The target is a CRM domain-containing protein from Desulfurococcaceae, or possibly one domain of it, and the binder is a nanobody.

Target sequence: MRKKERKVGEVLSEPARVRLGKNGINENVLNEIKRHLDEEKIIKVKVLKSLIKMGYEVNQVAEEVASALNAEIIDVRGHTFTLRSKPKRS

Starting nanobody: QVQLQESGGGLVQPGGSLRLSCAASGSTSTPALMGWYRQPPGKQREWVATIFKSGNPSYADSVKGRFAISRDNAKNTVYLQMNDLKPEDTAVYYCNAYVGPKSSWGQGTQVTVSS

Folding the sequences together gives this model.
């Protein structure tokens, strides 16, 4: 597979790469998101209604995941957020 | 390297409570996510609860409302308050610390809920 940086508009128009549901947010999910982010540089994550019914807020989830993975949030809309890899920095 | 030390397991009657603790040592940074997993007899390890550095927790459906996860970032320690324990909660409980992309696991502590 050829690696090519995807445009933000391309990612925003596609289905989410990863879905967060009733299984919660744990190490396995963070590793899955990280793997996609490392390979694709920009990915969309969907917060399923089952997680929202458990009391999660999409903005808060986006912030926590981005912080844990040292990634940038480039979009939050509806029940989705989109992350972009950051270069390593202090 | 991050090393994890669990404590607080034991034998308890149904309806009882236990508080698990897990201290992380050897770390130069606060783990982004800490949590608890468990392995019931004859079953695969399953997620129980996790908590972000911010204190924002997440729970498996089977324990929601009965278990409470918390952490003390100054001590790099995560806690699991387990209330209203049921025989189905019997398992080896494992601590996990995620300092992405690396994670560390504790050795496990046995929780047995039996009359």
């Amino acid at each position: 597979m050829r690696k090519k940086e995807r445009k933000v508009g391309e990612v925003l128009s596609e289905p989410a790469r990863v879905r967060l549901g009733k299984n919660g947010i744990n190490e396995n999910v963070l590793n899955e998101i990280k793997r996609h982010l490392d390979e694709e540089k920009i990915i969309k994550v969907k917060v399923l209604k089952s997680l929202i019914k458990m009391g999660y807020e999409v903005n808060q989830v986006a912030e926590e995941v981005a912080s844990a993975l040292n990634a940038e949030i480039i979009d939050v809309r509806g029940h989705t957020f989109t992350l972009r890899s950051k270069p390593k920095r202090s | 390297q991050v090393q994890l030390q669990e404590s607080g397991g034991g034998l308890v009657q149904p309806g009882g409570s236990l508080r698990l603790s897990c201290a992380a040592s050897g770390s130069t940074s606060t783990p982004a996510l800490m949590g608890w997993y468990r392995q019931p007899p004859g079953k695969q390890r399953e997620w129980v609860a996790t908590i972000f550095k911010s204190g924002n927790p997440s729970y498996a459906d089977s324990v929601k409302g009965r278990f409470a996860i918390s952490r003390d970032n100054a001590k790099n320690t995560v806690y699991l308050q387990m209330n209203d324990l049921k025989p189905e909660d019997t398992a080896v409980y494992y601590c996990n610390a995620y300092v992405g992309p690396k994670s560390s696991w504790g050795q496990g502590t046995q929780v047995t809920v039996s009359s």

The site on the target combines a loop from K22 to N26 and the loop residue Y56 with helical surfaces carrying E27, L30, N31, K34, L51, M54, Q60, V61, E64, A68 and L69. Both chains are numbered sequentially, without an antibody numbering scheme.

Nothing here is measured: all structures and binding effects are computational predictions. Each mutant is built on the best design so far, called the parent sequence, and compared with it. Substitutions are always in the binder.

## Mutant 1: N56->D

In silico, N56->D should lower affinity for the target. The binder's N56, in CDR2, only grazes target Q60 and E64, and the aspartate version has no reliable pose. A negative charge beside E64 is a plausible cause.

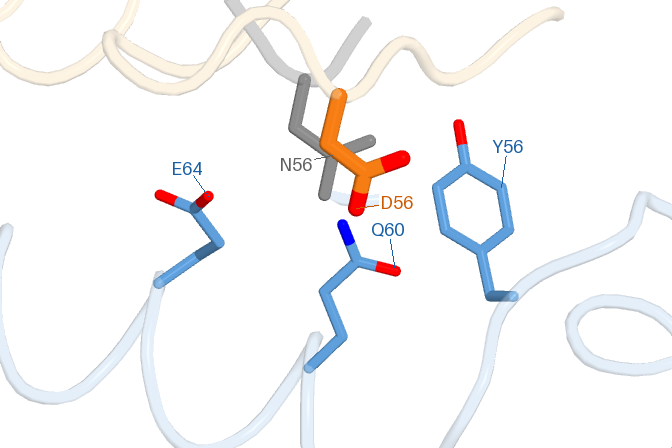
N56->D near target Y56, Q60 and E64, with the old side chain gray, the new one orange and target residues blue. Dashes in these pictures mark polar contacts in a single prediction; the discussion ignores those that don't recur across predictions.

## Mutant 2: N56->W

With N56->W, predicted affinity improves. Where asparagine hardly reached, tryptophan lies against target I25, Y56, Q60, V61 and E64, and binder F52 gains contact with target A68. Covering this partly nonpolar patch with a broad ring seems to outweigh the hydrogen bonds lost from binder P57 and Y98. This becomes the parent sequence.

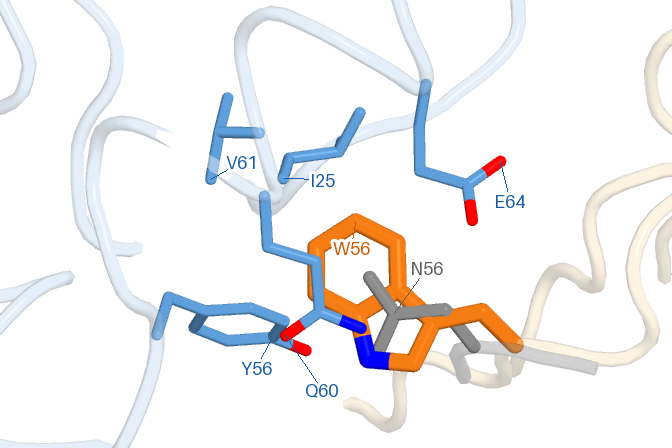
N56->W with target I25, Y56, Q60, V61 and E64.

## Mutant 3: W56->T + S58->R

Given W56->T + S58->R, affinity will probably fall sharply, and the model cannot place the binder with confidence. Threonine is too small to cover the tryptophan's patch, while arginine brings bulk and charge to where CDR2's S58 touched target Y56. Either could be responsible.

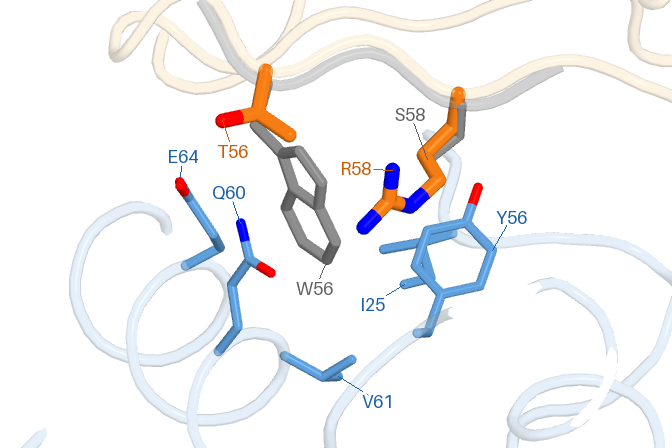
W56->T + S58->R laid onto the parent's pose, with target I25, Y56, Q60, V61 and E64.

## Mutant 4: W56->N + K102->R

With W56->N + K102->R present, the binder's hold is expected to loosen. The restored asparagine hydrogen-bonds to target E64 but misses I25 and V61. Position 102, in CDR3, makes no lasting contact as lysine or arginine, so the lost tryptophan packing is the likelier explanation.

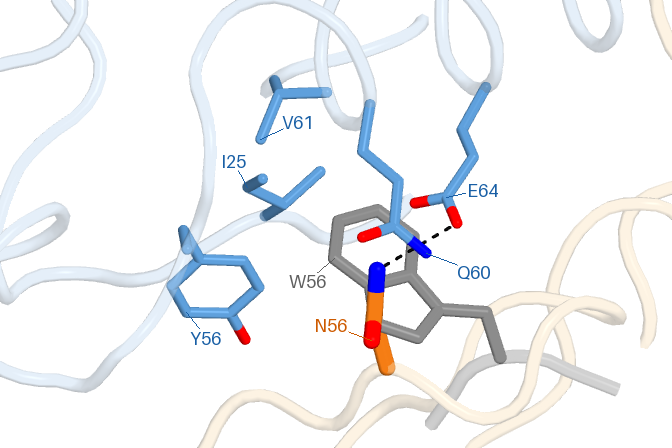
W56->N with target I25, Y56, Q60, V61 and E64.

## Mutant 5: F52->Y

In silico, F52->Y should weaken binding. The binder's F52, in CDR2, rests on target I25, E64 and A68, and tyrosine keeps the latter two but leaves I25. Binder Y37 and T50 also lose their hydrogen bonds to the target backbone. The added hydroxyl may be hard to accommodate in this largely nonpolar spot.

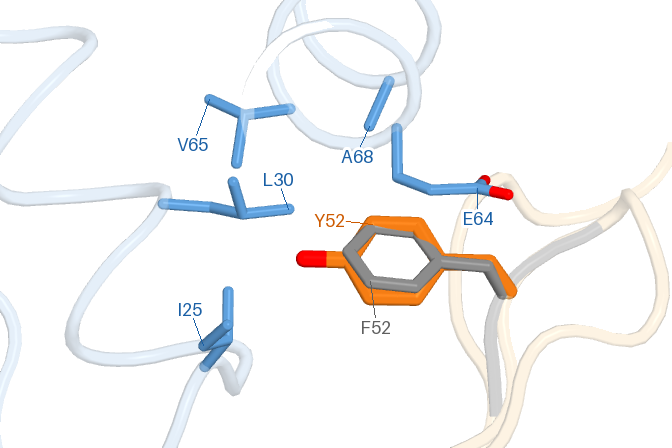
F52->Y with target I25, L30, E64, V65 and A68.

## Mutant 6: T50->P + P57->V

For T50->P + P57->V, computed affinity drops below the parent's. At CDR2 position 50, proline still touches target N26 but cannot replace threonine's hydrogen bond to the I25 backbone. Valine at 57 gains a backbone hydrogen bond to target Y56, which proline only brushed, but the overall exchange appears unfavorable.

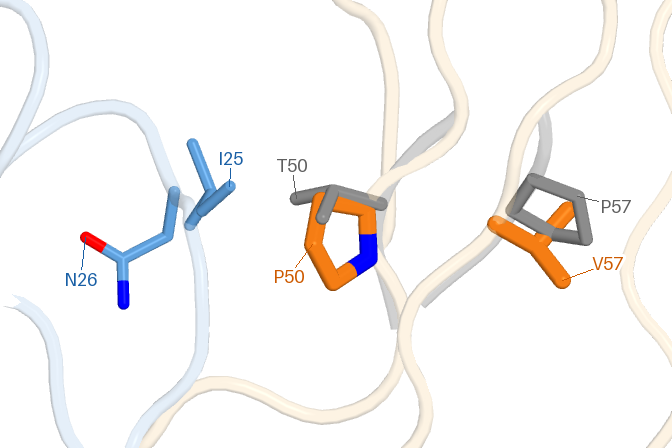
T50->P + P57->V with target I25 and N26.

## Mutant 7: N96->K

With N96->K, affinity will probably decrease. The binder's N96, in CDR3, sits against target E27, and lysine adds a salt bridge there. However, binder Y37 trades its bond to the E27 backbone for one to the side chain and leaves N26, while binder S58 leaves target Y56. The new charge pair may cost more in disturbed neighbors than it returns.

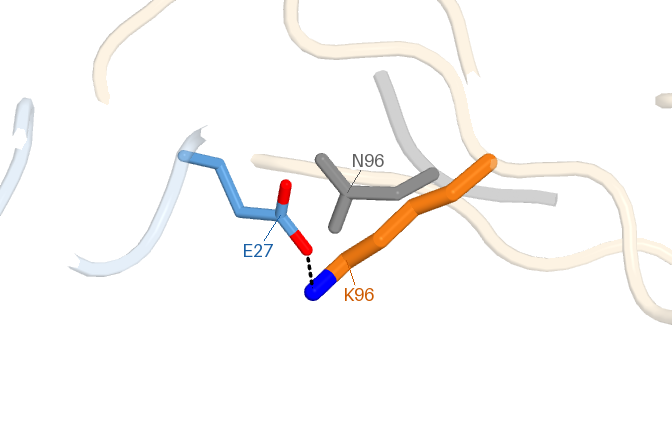
N96->K with target E27.

## Mutant 8: F52->H + S58->V

When F52->H + S58->V is present, the modelled hold loosens greatly, and no dependable pose emerges. Histidine offers a smaller, more polar ring to target I25 and A68, and valine puts a branched side chain beside target Y56. Their effects cannot be separated.

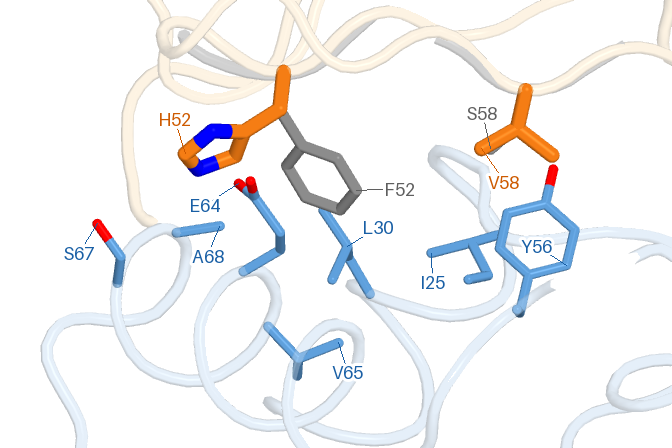
F52->H + S58->V laid onto the parent's pose, with target I25, L30, Y56, E64, V65, S67 and A68.

## Mutant 9: S58->I + Y98->Q

In silico, S58->I + Y98->Q should lower affinity substantially. The binder's Y98, in CDR3, lies across target E27, L30 and L69, and glutamine is probably a poor partner for those leucines. Isoleucine, like valine, branches near the backbone and might crowd position 58. Without a trustworthy pose, both ideas remain inferences.

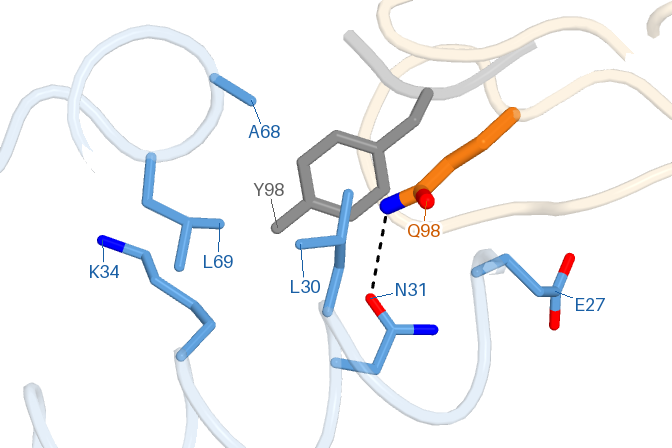
Y98->Q with target E27, L30, N31, K34, A68 and L69.

## Mutant 10: W56->N + Y98->F

Predicted affinity declines with W56->N + Y98->F. Phenylalanine loses target E27 but stays on L30 and L69, suggesting that the ring suffices for that packing. Asparagine at 56 replaces tryptophan's broad contact with a hydrogen bond to target Q60. This reversal alone could explain the decline, so phenylalanine's own effect is unclear.

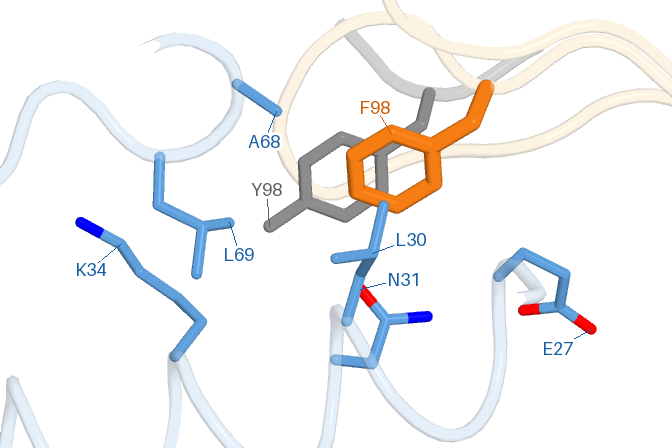
Y98->F with target E27, L30, N31, K34, A68 and L69.

## Mutant 11: L33->Q + S58->Y

Given L33->Q + S58->Y, affinity will probably go down. Tyrosine at 58 reaches beyond target Y56 to G24, I25 and L51, so there is room for a larger residue. But glutamine only skims the surface where CDR1's L33 packed against target N26 and L30, and binder T50 loses its contacts. Those losses may mask any benefit at 58.

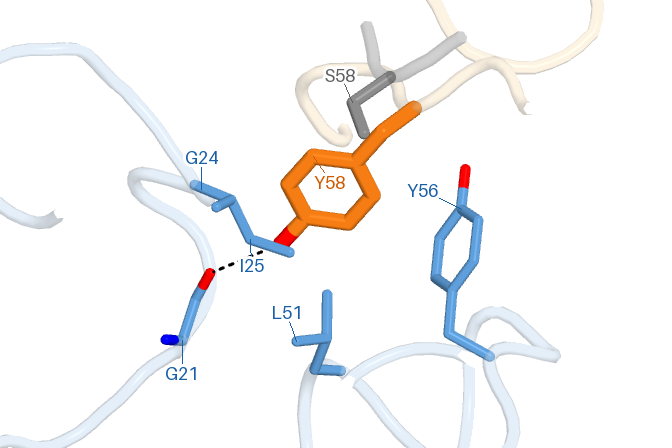
S58->Y with target G21, G24, I25, L51 and Y56.

## Mutant 12: N96->Q + Y98->P

With N96->Q + Y98->P in place, the hold is predicted to loosen markedly, and the pose becomes uncertain. Proline removes the aromatic ring from target L30 and L69 and may distort CDR3. That looks more disruptive than lengthening the amide beside target E27, though neither is tested alone.

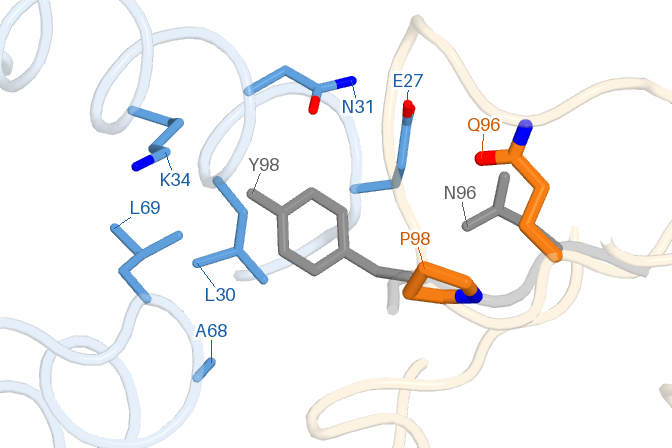
N96->Q + Y98->P laid onto the parent's pose, with target E27, L30, N31, K34, A68 and L69.

## Mutant 13: Y59->H + S103->G

In silico, Y59->H + S103->G should reduce affinity. In CDR3, glycine keeps a hydrogen bond to target E27 through its backbone but loses serine's packing. In CDR2, histidine grazes only target M54, where tyrosine also brushed Y56. Binder Y37 and T50 again lose their bonds to the target backbone, perhaps reflecting a shift in seating.

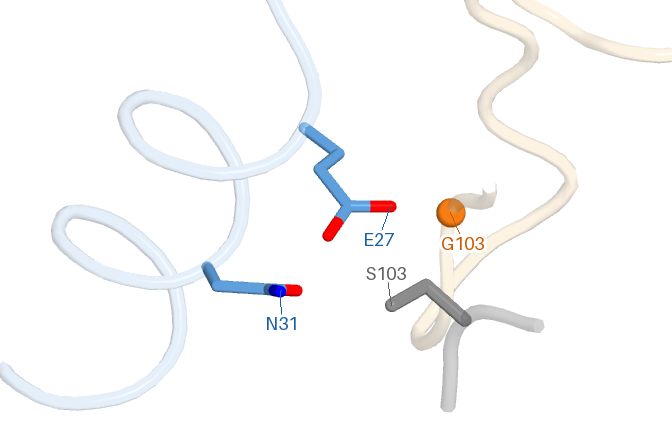
S103->G with target E27 and N31.

## Mutant 14: L33->N

For L33->N, computed affinity falls far below the parent's, with no convincing pose. Leucine packed against target N26 and L30, and asparagine is similar in size but polar. This lone substitution suggests that position 33 needs a hydrophobic side chain, in keeping with glutamine's faint contact there.

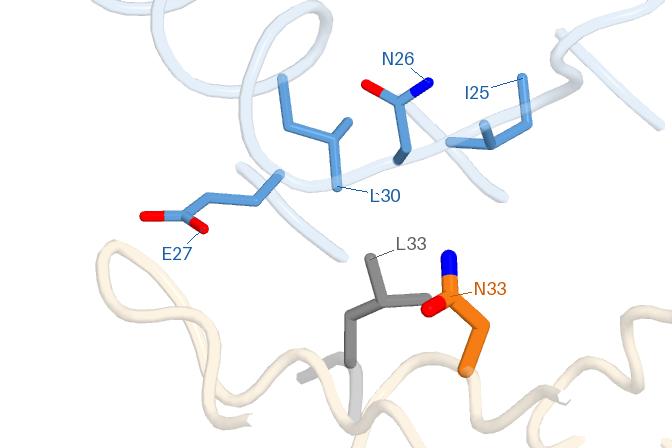
L33->N with target I25, N26, E27 and L30.

## Mutant 15: F52->N + P57->V

With F52->N + P57->V, affinity will probably drop steeply, and the model finds no secure placement. Valine at 57, beside target Y56, was compatible with a pose in mutant 6. Suspicion therefore falls on replacing the ring over target I25, E64 and A68 with a small amide.

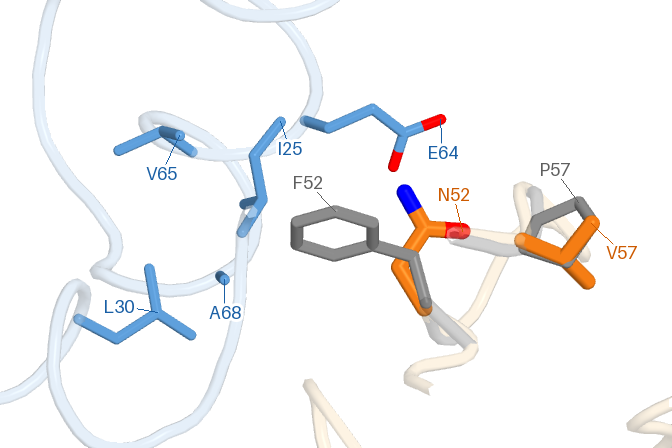
F52->N + P57->V laid onto the parent's pose, with target I25, L30, E64, V65 and A68.

## Mutant 16: S58->M + G100->E

Provided S58->M + G100->E is present, the hold is predicted to tighten greatly. Methionine extends serine's contact with target Y56 to the nonpolar I25 and L51. In CDR3, glutamate forms a salt bridge with target K34, where glycine had no stable contact. Binder W47 and D61 also meet target M54, although Y37 loses contacts. Either substitution could contribute, and both enter the parent sequence.

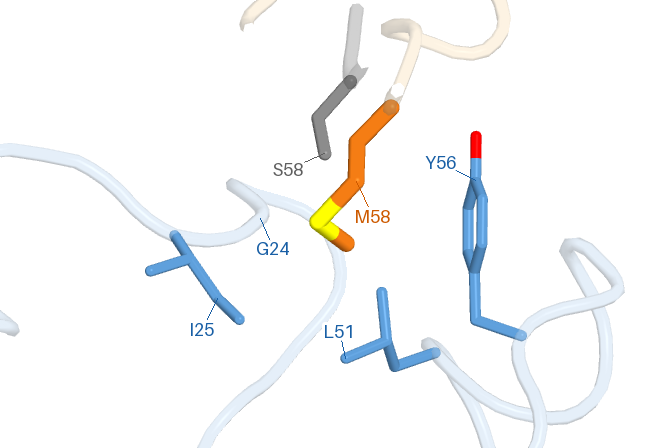
S58->M with target G24, I25, L51 and Y56.

## Mutant 17: L33->M + P57->T

In silico, L33->M + P57->T should raise affinity. Methionine keeps a hydrophobic contact with target L30 but leaves N26, and threonine, like proline, hardly touches target Y56. Binder Y37 recovers its packing on N26 and its bond to the E27 backbone, while Y98 and W47 shed contacts. These shifts do not clearly explain the gain. Both substitutions are carried forward.

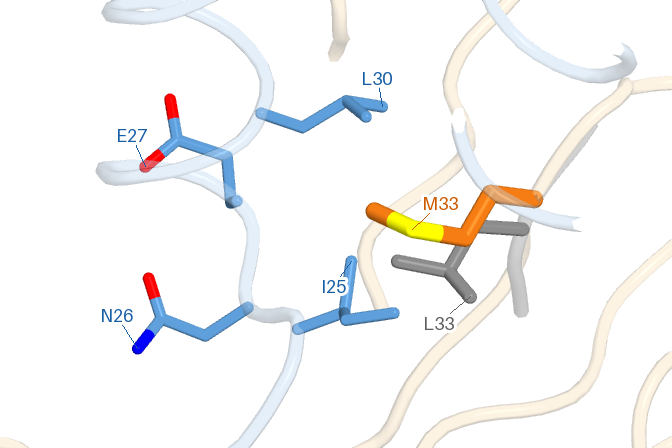
L33->M with target I25, N26, E27 and L30.

## Mutant 18: Y59->R

With Y59->R, predicted affinity stays about level. Position 59 now hydrogen-bonds to target Y56 through its own backbone, which arginine does just as tyrosine does. The side chain seems to matter little in this swap, and the parent sequence keeps tyrosine.

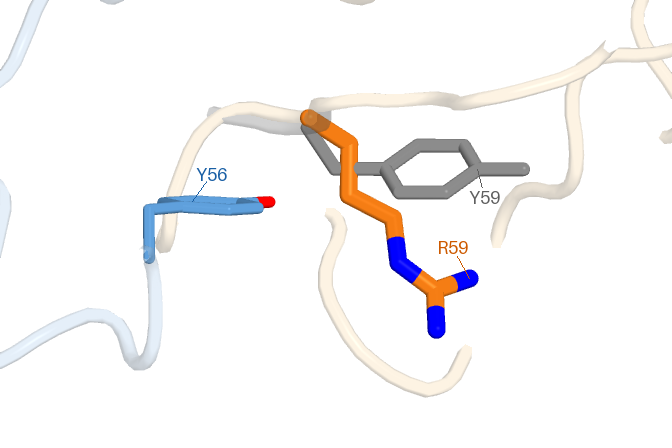
Y59->R with target Y56.

## Mutant 19: M33->F + F52->G

Given M33->F + F52->G, affinity will probably decrease sharply. Phenylalanine at 33 keeps target L30 and spreads onto I25, E64 and A68, the residues that binder F52 covered, while glycine at 52 scarcely reaches E64. Supplying the ring from another position apparently fails to compensate, and glycine may also make CDR2 floppier.

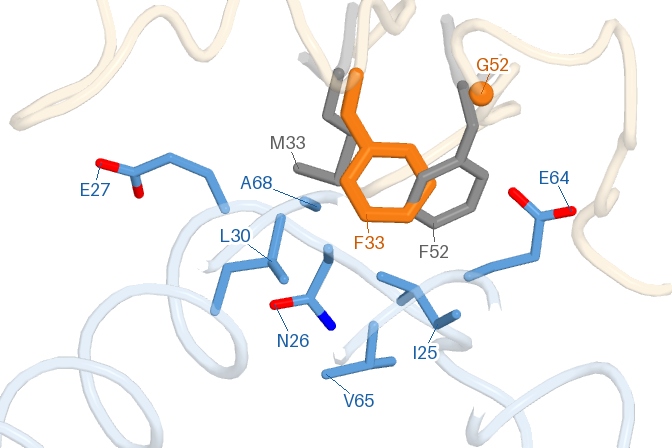
M33->F + F52->G with target I25, N26, E27, L30, E64, V65 and A68.

## The resulting design

The best design is mutant 17, which differs from the start by L33->M + N56->W + P57->T + S58->M + G100->E. Its predicted binding is far stronger than the starting nanobody's, and its interface is modelled with confidence.

Final sequence: QVQLQESGGGLVQPGGSLRLSCAASGSTSTPAMMGWYRQPPGKQREWVATIFKSGWTMYADSVKGRFAISRDNAKNTVYLQMNDLKPEDTAVYYCNAYVEPKSSWGQGTQVTVSS

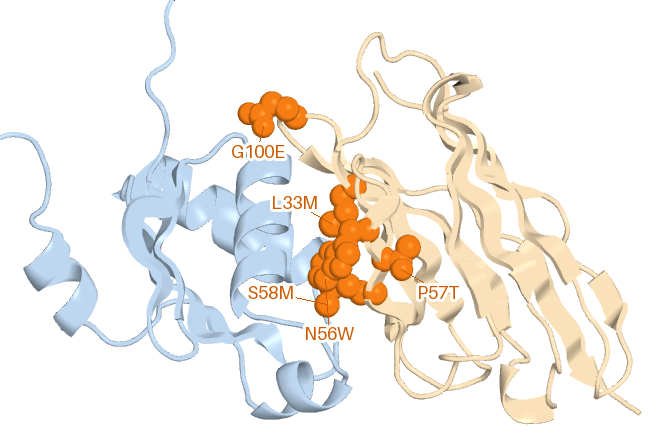
The final complex, with the target pale blue, the binder pale orange and side chains that differ from the start as orange spheres.

## What this target wants

The predictions favor hydrophobic coverage led by CDR2: phenylalanine at binder position 52 over target I25 and A68, tryptophan at 56 against target Y56, Q60, V61 and E64, and methionine at 58 reaching I25 and L51. Around target L30, they favor methionine or leucine at binder position 33 and an aromatic ring at 98, which also covers L69.

Polar contacts complete the modelled interface. Binder Y37 and T50 hydrogen-bond to the target backbone, S54 to target E64, and S103 to target E27 and N31. Binder E100 pairs with target K34, though its benefit is seen only together with M58. Position 59 accepts arginine as well as tyrosine.

The predictions argue against small polar residues at binder positions 33 and 56, aspartate facing target E64, and lysine at 96 despite its salt bridge. Every mutant that replaces F52 also fares worse. From paired substitutions alone, there is weaker reason to avoid proline at 50, valine, isoleucine or arginine at 58, and loss of the ring at 98.